Target, a pentapeptide repeat family protein from Microcystis: MLPADLKGANLEGANLEKVYLCGADLQGANLQGANLEGALIDGANLTGANLSHSILKNSRLIAANFQGANLKYANLENALVDHANLGYIN

Starting design, a 93-residue minibinder: SREIVKEVEELADEDNIEEVFDIVRDYFEDIVEDDEELIDELFDILGEDEELFRNQASMFVEFLAYLEYVEDKEEAIRDFLEGQLQIAKALQQ

Structure prediction before any mutation:
């Protein structure tokens, strides 16, 4: 069964608090300013995604791929990031 | 239950997405007593665009499996439904 296909989705400012997105393909998605507090995002493909100004506080990001993602001004307080491929963060 | 999760996983592997849709919807309706409007809004969108649910089905199936480890299933389902509704609306465009 194929991963959920969210490539390029425009989720700017969306309220995705505590959402289940594990394993989803979010390549190139626009998540600028999205509220992902407490979200479950383990193993998701976020390569090239725009997560600037997003709230990732208390989220689970284990093994998520953020290669090339924009995380400027994202709030990662208490996020579980073990084995995640993180881009440059301010 | 594990029986429902196994049934849905098997149906999804067989590409029987219409039955997956119906079983998942019924499962959520049985657990979320006070917010049938949220369930209806999401599943009406997913039911009108066959490819929309097909492309998201794996997430629903995996979420059902995840629920077997969740104590407050009703709260987890509400959070999932609210997030999925935001995603479904974005994908319609």
């Amino acid at each position: 069964m194929l991963p959920a296909d969210l490539k390029g989705a425009n989720l700017e400012g969306a309220n995705l608090e505590k959402v289940y997105l594990c394993g989803a393909d979010l390549q190139g998605a626009n998540l600028q300013g999205a509220n992902l507090e407490g979200a479950l995002i383990d193993g998701a493909n976020l390569t090239g995604a725009n997560l600037s100004h997003s709230i990732l506080k208390n989220s689970r990001l284990i093994a998520a791929n953020f290669q090339g993602a924009n995380l400027k001004y994202a709030n990662l307080e208490n996020a579980l990031v073990d084995h995640a491929n993180l881009g440059y963060i301010n | 239950s594990r029986e429902i999760v196994k049934e849905v996983e098997e149906l999804a592997d067989e590409d029987n997405i219409e039955e997956v849709f119906d079983i998942v919807r019924d499962y959520f309706e049985d657990i979320v007593e006070d917010d049938e409007e949220l369930i209806d809004e999401l599943f009406d969108i997913l039911g009108e665009d066959e490819e929309l649910f097909r492309n998201q089905a794996s997430m629903f199936v995996e979420f059902l499996a995840y629920l077997e480890y969740v104590e407050d299933k009703e709260e987890a389902i509400r959070d999932f439904l609210e997030g999925q509704l935001q995603i479904a609306k974005a994908l319609q465009q």

The site lay in loops near the target's N-terminus. It offered hydrophobic side chains (Met1, Leu6, Leu11, Leu16, Leu21, Leu40), the aromatic Tyr20, the charged Asp5 and Lys18, and exposed backbone. The binder met it mainly with helices 4 and 5, and all changes were made in the binder. Nothing was measured experimentally: both structures and outcomes were computational predictions.

## Variant 1: Asp13→Ser, Glu75→Asn

In the starting design, Asp13 on helix 1 grazed target Met1, and Glu75 on helix 5 formed a salt bridge with target Lys18. The variant ranked far worse than the start and was dropped. Neither new residue kept a steady contact, and binder Gln56 lost its hydrogen bond to the backbone of target Asp5. Removing the charge pair was a plausible cause.

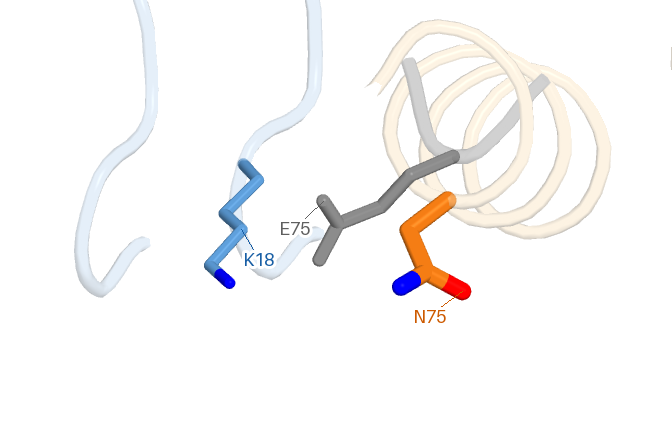
Glu75→Asn beside target Lys18, with the old side chain gray, the new one orange and the target blue. Only one of the repeated predictions is pictured each time, with dashes for its possible hydrogen bonds; only those that persist from model to model count as bonds in the text.

## Variant 2: Val61→Trp, Phe63→Trp

On helix 4, Val61 rested against target Met1 and Phe63 against target Tyr20. The modelled interface deteriorated sharply, and the start remained the running best. The binder could not be placed reliably, perhaps because there was no room for two bulky indole rings.

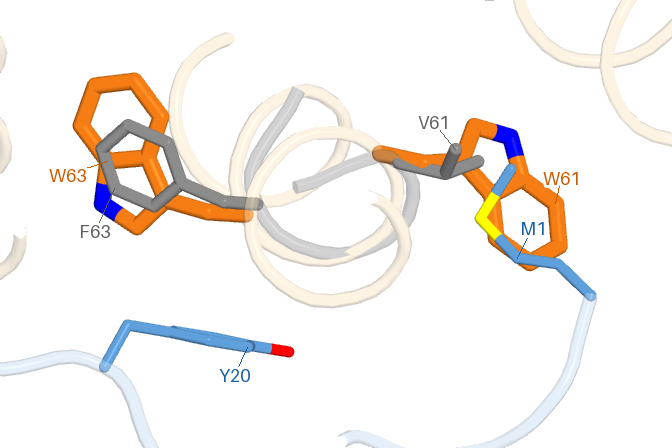
Val61→Trp and Phe63→Trp with target Met1 and Tyr20.

## Variant 3: Asp13→Glu, Tyr66→Phe

Asp13 lay at the fringe of target Met1, while Tyr66 on helix 4 packed against target Tyr20 and Leu40. The pair underperformed badly in silico and was discarded. No dependable binding geometry emerged, so contacts could not explain the cost of adding a methylene and removing a hydroxyl.

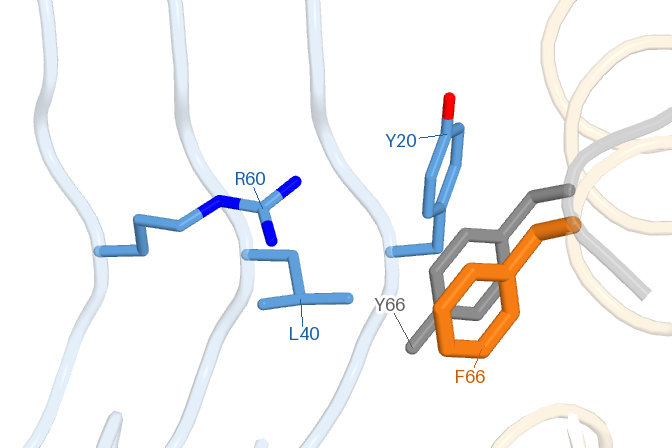
Tyr66→Phe with target Tyr20, Leu40 and Arg60.

## Variant 4: Asn55→Lys, Gln84→Ser

Asn55 on helix 4 shared a backbone-to-backbone hydrogen bond with target Asp5, and Gln84 on helix 5 brushed target Val19 and Tyr20. This variant ranked better and became the running best.

Lys55 kept the bond and also packed against Asp5, while Ser84 made no steady contact. Binder Ala90 gained contact with target Leu11, although binder Gln56 lost its hydrogen bond and binder Met59 loosened from target Ala4 and Tyr20. A positive charge beside the aspartate may have helped, but the two changes were not separated.

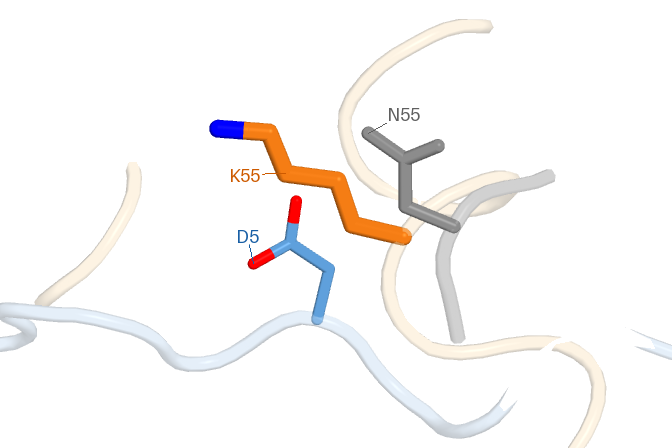
Asn55→Lys with target Asp5.

## Variant 5: Phe63→Leu, Glu75→Lys

Phe63 lay against target Tyr20, and Glu75 by now only skimmed target Lys18. The changes were predicted to impair binding severely and were not kept. The binder's placement became uncertain. Losing an aromatic partner for Tyr20, putting a like charge near Lys18, or both could have been responsible.

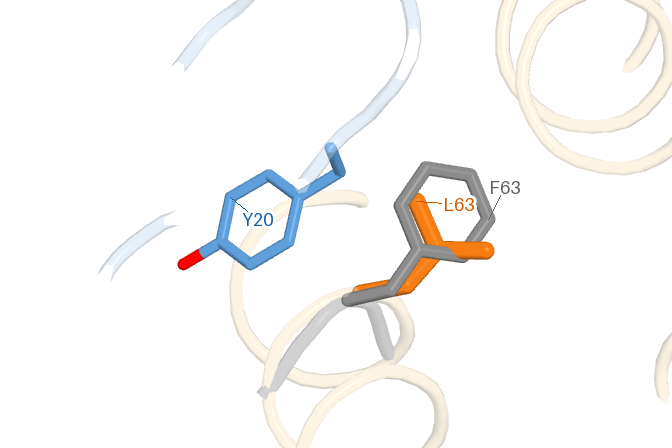
Phe63→Leu with target Tyr20, the variant overlaid on the earlier design's pose.

## Variant 6: Glu62→Arg, Gln86→Glu

Glu62 on helix 4 packed against target Tyr20, while Gln86 on helix 5 lightly touched target Leu11, Ala14, Asn15 and Leu16. The modelled interface improved, and both changes were carried forward. The new residues kept the same contacts, which left the gain unexplained. Arginine's flat, cationic end may have suited the tyrosine ring better than a carboxylate did.

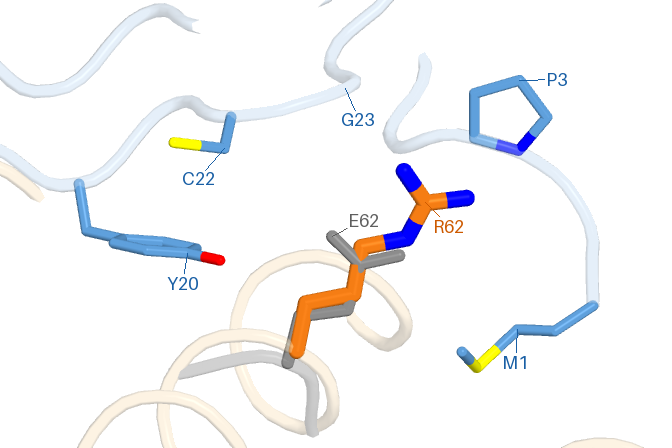
Glu62→Arg with target Met1, Pro3, Tyr20, Cys22 and Gly23.

## Variant 7: Lys55→Pro, Leu91→Ile

Lys55 held target Asp5 by packing and a backbone hydrogen bond, and Leu91 on helix 5 sat against target Leu6. The variant ranked far worse and was set aside.

The binder shifted: Pro55 met target Leu2 instead, and Ile91 scarcely reached Leu6. Binder Asp13 and Ser58 lost hydrogen bonds to the backbone of target Met1 and Leu2, respectively. Proline, which is rigid and lacks an amide hydrogen, probably disturbed the backbone pairing, though isoleucine's different branching may also have mattered.

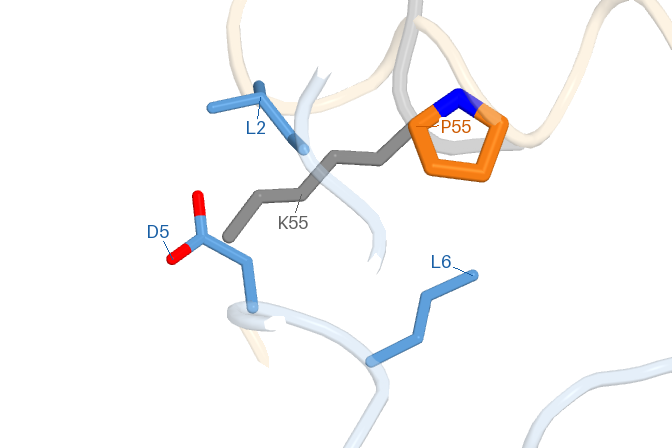
Lys55→Pro with target Leu2, Asp5 and Leu6.

## Variant 8: Val61→Ala, Ala90→Glu

Val61 contacted target Met1, and Ala90 on helix 5 contacted target Leu11. In silico the variant greatly underperformed the running best, which stood. No trustworthy complex was obtained. Alanine may have left Met1 poorly covered, while glutamate would have pressed a charge against a leucine.

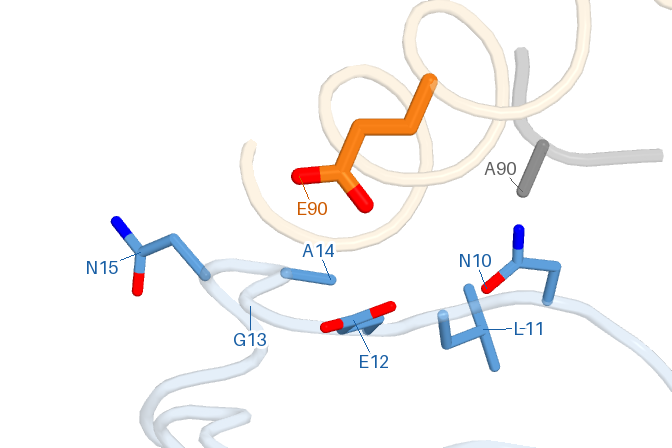
Ala90→Glu with target Asn10 through Asn15, the variant overlaid on the earlier design's pose.

## Variant 9: Ala12→Tyr, Gly83→Val

Ala12 on helix 1 packed against target Met1, and Gly83 on helix 5 grazed target Asn15, Leu16 and Val19. The modelled interface deteriorated greatly, so neither change was kept.

Tyr12 still met Met1, and Val83 packed against Leu16 and Val19. However, binder Asp79 lost target Lys18 and binder Phe80 lost target Tyr20. Valine may have propped helix 5 away from the surface, gaining local contact at its neighbours' expense.

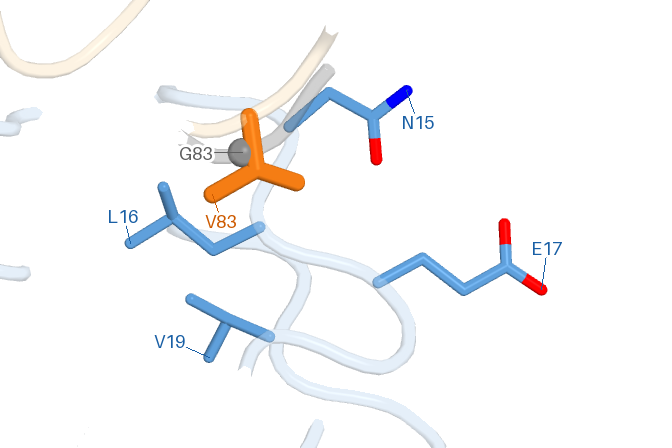
Gly83→Val with target Asn15, Leu16, Glu17 and Val19.

## Variant 10: Gln56→Val, Met59→Asn

Both helix 4 residues made only glancing contacts, Gln56 with target Ala4 and Leu6, and Met59 with target Ala4, Tyr20 and Leu21. The variant outperformed the running best in silico and replaced it.

Asn59 formed a hydrogen bond to the backbone of Tyr20, Val56 stayed marginal, and binder Asp13 lost its bond to target Met1. Trading a loosely placed methionine for a short polar group with a backbone partner was the likely benefit, although valine's share was unknown.

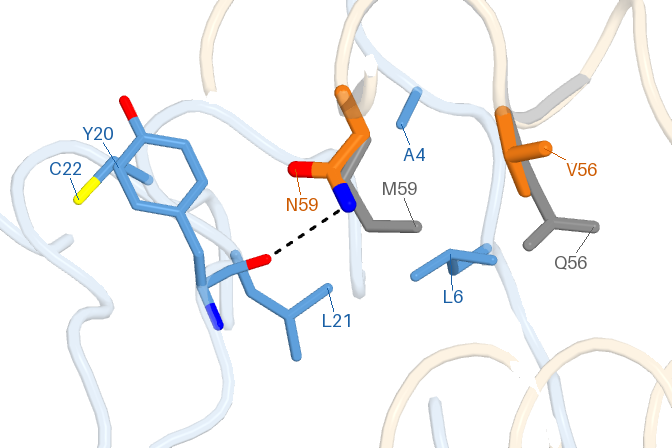
Met59→Asn and Gln56→Val with target Ala4, Leu6, Tyr20, Leu21 and Cys22.

## Variant 11: Arg62→His, Asp79→Asn

Arg62 rested on target Tyr20, and Asp79 on helix 5 lay against target Lys18. The variant ranked about the same and was not adopted. His62 and Asn79 preserved those contacts, suggesting that neither position strictly needed a full charge.

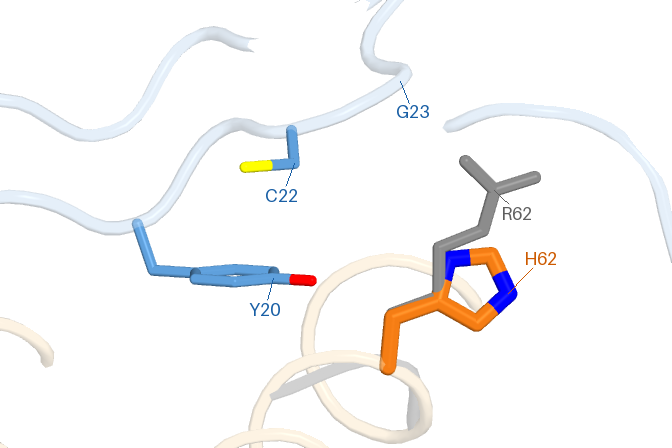
Arg62→His with target Tyr20, Cys22 and Gly23.

## Variant 12: Ser58→Ile, Gly83→Tyr

Ser58 on helix 4 touched target Met1 and hydrogen-bonded to the backbone of target Leu2 and Ala4. Gly83 skimmed target Asn15, Leu16 and Val19. Together the changes were predicted to impair binding greatly and were rejected. The binder had no reliable placement. Isoleucine removed a hydrogen-bonding hydroxyl, and tyrosine probably crowded the close approach of helix 5.

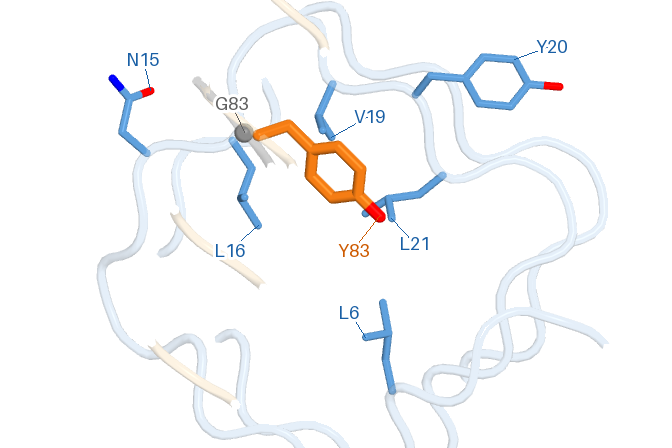
Gly83→Tyr with target Leu6, Asn15, Leu16, Val19, Tyr20 and Leu21, the variant overlaid on the earlier design's pose.

## Variant 13: Glu86→Asp, Leu91→His

Glu86 brushed target Leu11 and Ala14 through Leu16, while Leu91 packed against target Leu6. This pair ranked far worse, leaving the running best in place. The bound arrangement was uncertain. Polar histidine may have matched Leu6 poorly, and aspartate may have weakened the helix.

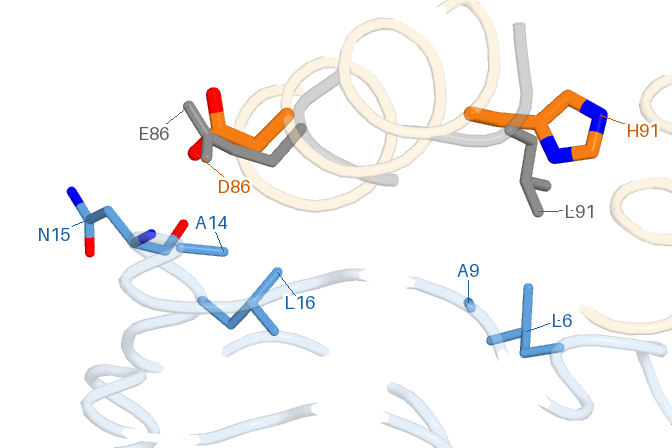
Glu86→Asp and Leu91→His with target Leu6, Ala9, Ala14, Asn15 and Leu16, the variant overlaid on the earlier design's pose.

## Variant 14: Glu75→Gln, Gly83→Tyr

Glu75 made faint contact with target Lys18, as Gly83 did with target Asn15, Leu16 and Val19. A steep deterioration of the modelled interface ruled the variant out. No dependable geometry was found. Crowding at position 83 would fit variants 9 and 12, while loss of the acid at 75 would fit variants 1 and 5.

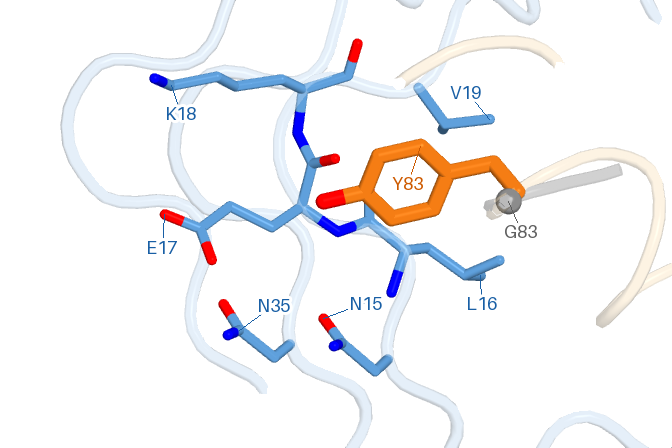
Gly83→Tyr with target Asn15 through Val19 and Asn35, the variant overlaid on the earlier design's pose.

## Variant 15: Glu68→Asn, Asp79→Asn

Glu68 on helix 4 had no consistent target partner, and Asp79 leaned on target Lys18. Predicted binding was essentially unchanged, and the running best was retained. Asn68 stayed off the interface and Asn79 again met Lys18, suggesting that a similarly sized amide could stand in for the acid.

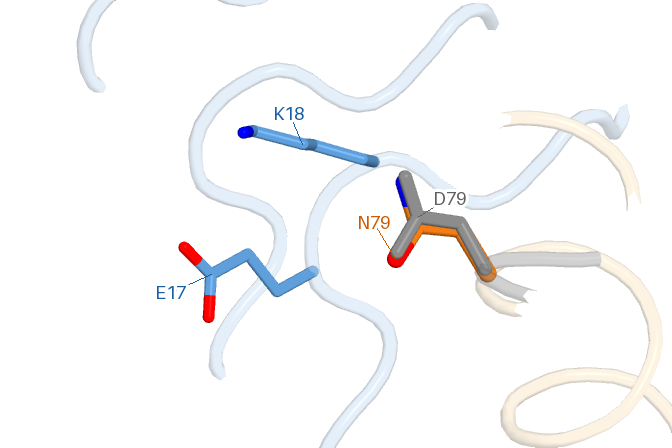
Asp79→Asn with target Glu17 and Lys18.

## Variant 16: Asp13→Glu, Arg62→His

Asp13 just reached target Met1, and Arg62 packed against target Tyr20. In silico the variant was about level with the running best and did not replace it. Glu13 made no steady contact, while His62 kept Tyr20. Tolerance of Glu13 here pointed toward Tyr66→Phe as the trouble in variant 3, although the surrounding sequence differed.

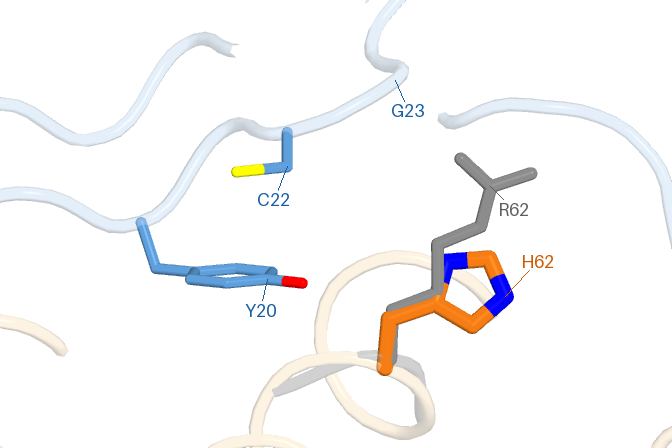
Arg62→His beside target Tyr20, Cys22 and Gly23.

## Variant 17: Lys55→Asn, Arg62→Glu

These changes restored two starting residues, where Lys55 engaged target Asp5 and Arg62 engaged target Tyr20. The variant ranked far worse and was dropped. Asn55 only grazed target Ala4 and Asp5, Glu62 only grazed target Tyr20 and Cys22, and binder Ala90 lost target Leu11. This suggested that Lys55, Arg62 or both had contributed to the earlier gains.

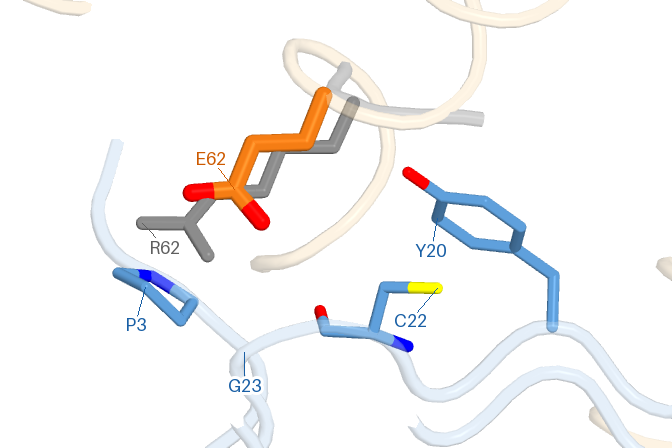
Arg62→Glu with target Pro3, Tyr20, Cys22 and Gly23.

## Variant 18: Lys55→Asn, Arg62→Ser

Again the partners of target Asp5 and Tyr20, Lys55 and Arg62, were replaced. The changes were predicted to impair binding heavily and were not kept. Asn55 retained its bond and packing with Asp5, and Ser62 still met Tyr20, but binder Ala90 again lost target Leu11. Contacts explained little of so large a drop. Lost positive charge near Asp5 or thinner coverage of the tyrosine ring may have contributed.

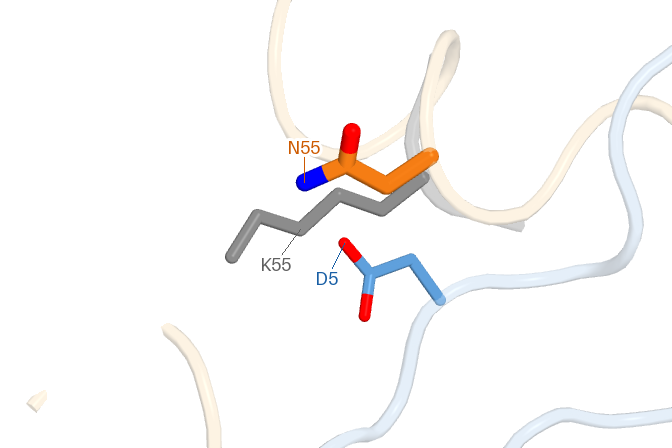
Lys55→Asn with target Asp5.

## The best design and what the predictions favored

Variant 10 was the best overall: SREIVKEVEELADEDNIEEVFDIVRDYFEDIVEDDEELIDELFDILGEDEELFRKVASNFVRFLAYLEYVEDKEEAIRDFLEGSLEIAKALQQ

It carried Asn55→Lys, Gln56→Val, Met59→Asn, Glu62→Arg, Gln84→Ser and Gln86→Glu. It ranked far better than the start, and its interface was predicted with confidence.

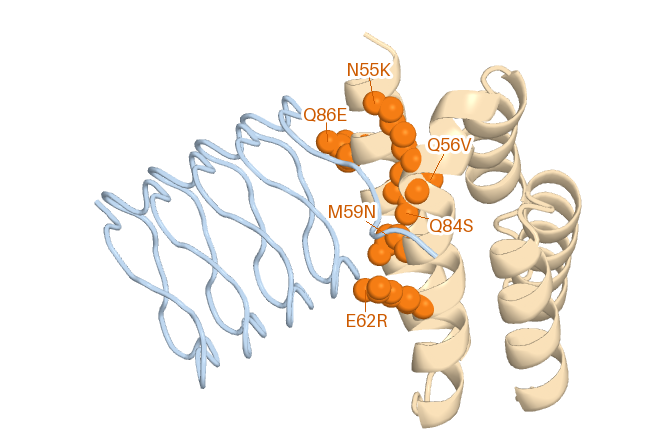
The final complex, with the target pale blue, the binder pale orange and side chains differing from the start as orange spheres.

Because changes came in pairs, preferences at single positions remained inferences. The predictions favored a helix 4 that hydrogen-bonded to exposed target backbone: Lys55 to target Asp5, and the small polar side chains of Ser58 to target Leu2 and Ala4 and of Asn59 to target Tyr20. They also favored surrounding that tyrosine with binder aromatics Phe63, Tyr66 and Phe80, plus the planar group of arginine or histidine at 62. Nonpolar binder residues covered the rest, with Val61 on target Met1, and Ile87, Ala90 and Leu91 on the target's leucine patch.

Binder positions 68 and 79 tolerated asparagine, and position 13 tolerated glutamate in the best design. The predictions argued for keeping glycine at 83 and, tentatively, an acid at 75 near target Lys18. They disfavored variants that put proline into the backbone pairing, added bulk where the helices approached the target closely, or set polar and charged groups against its leucines.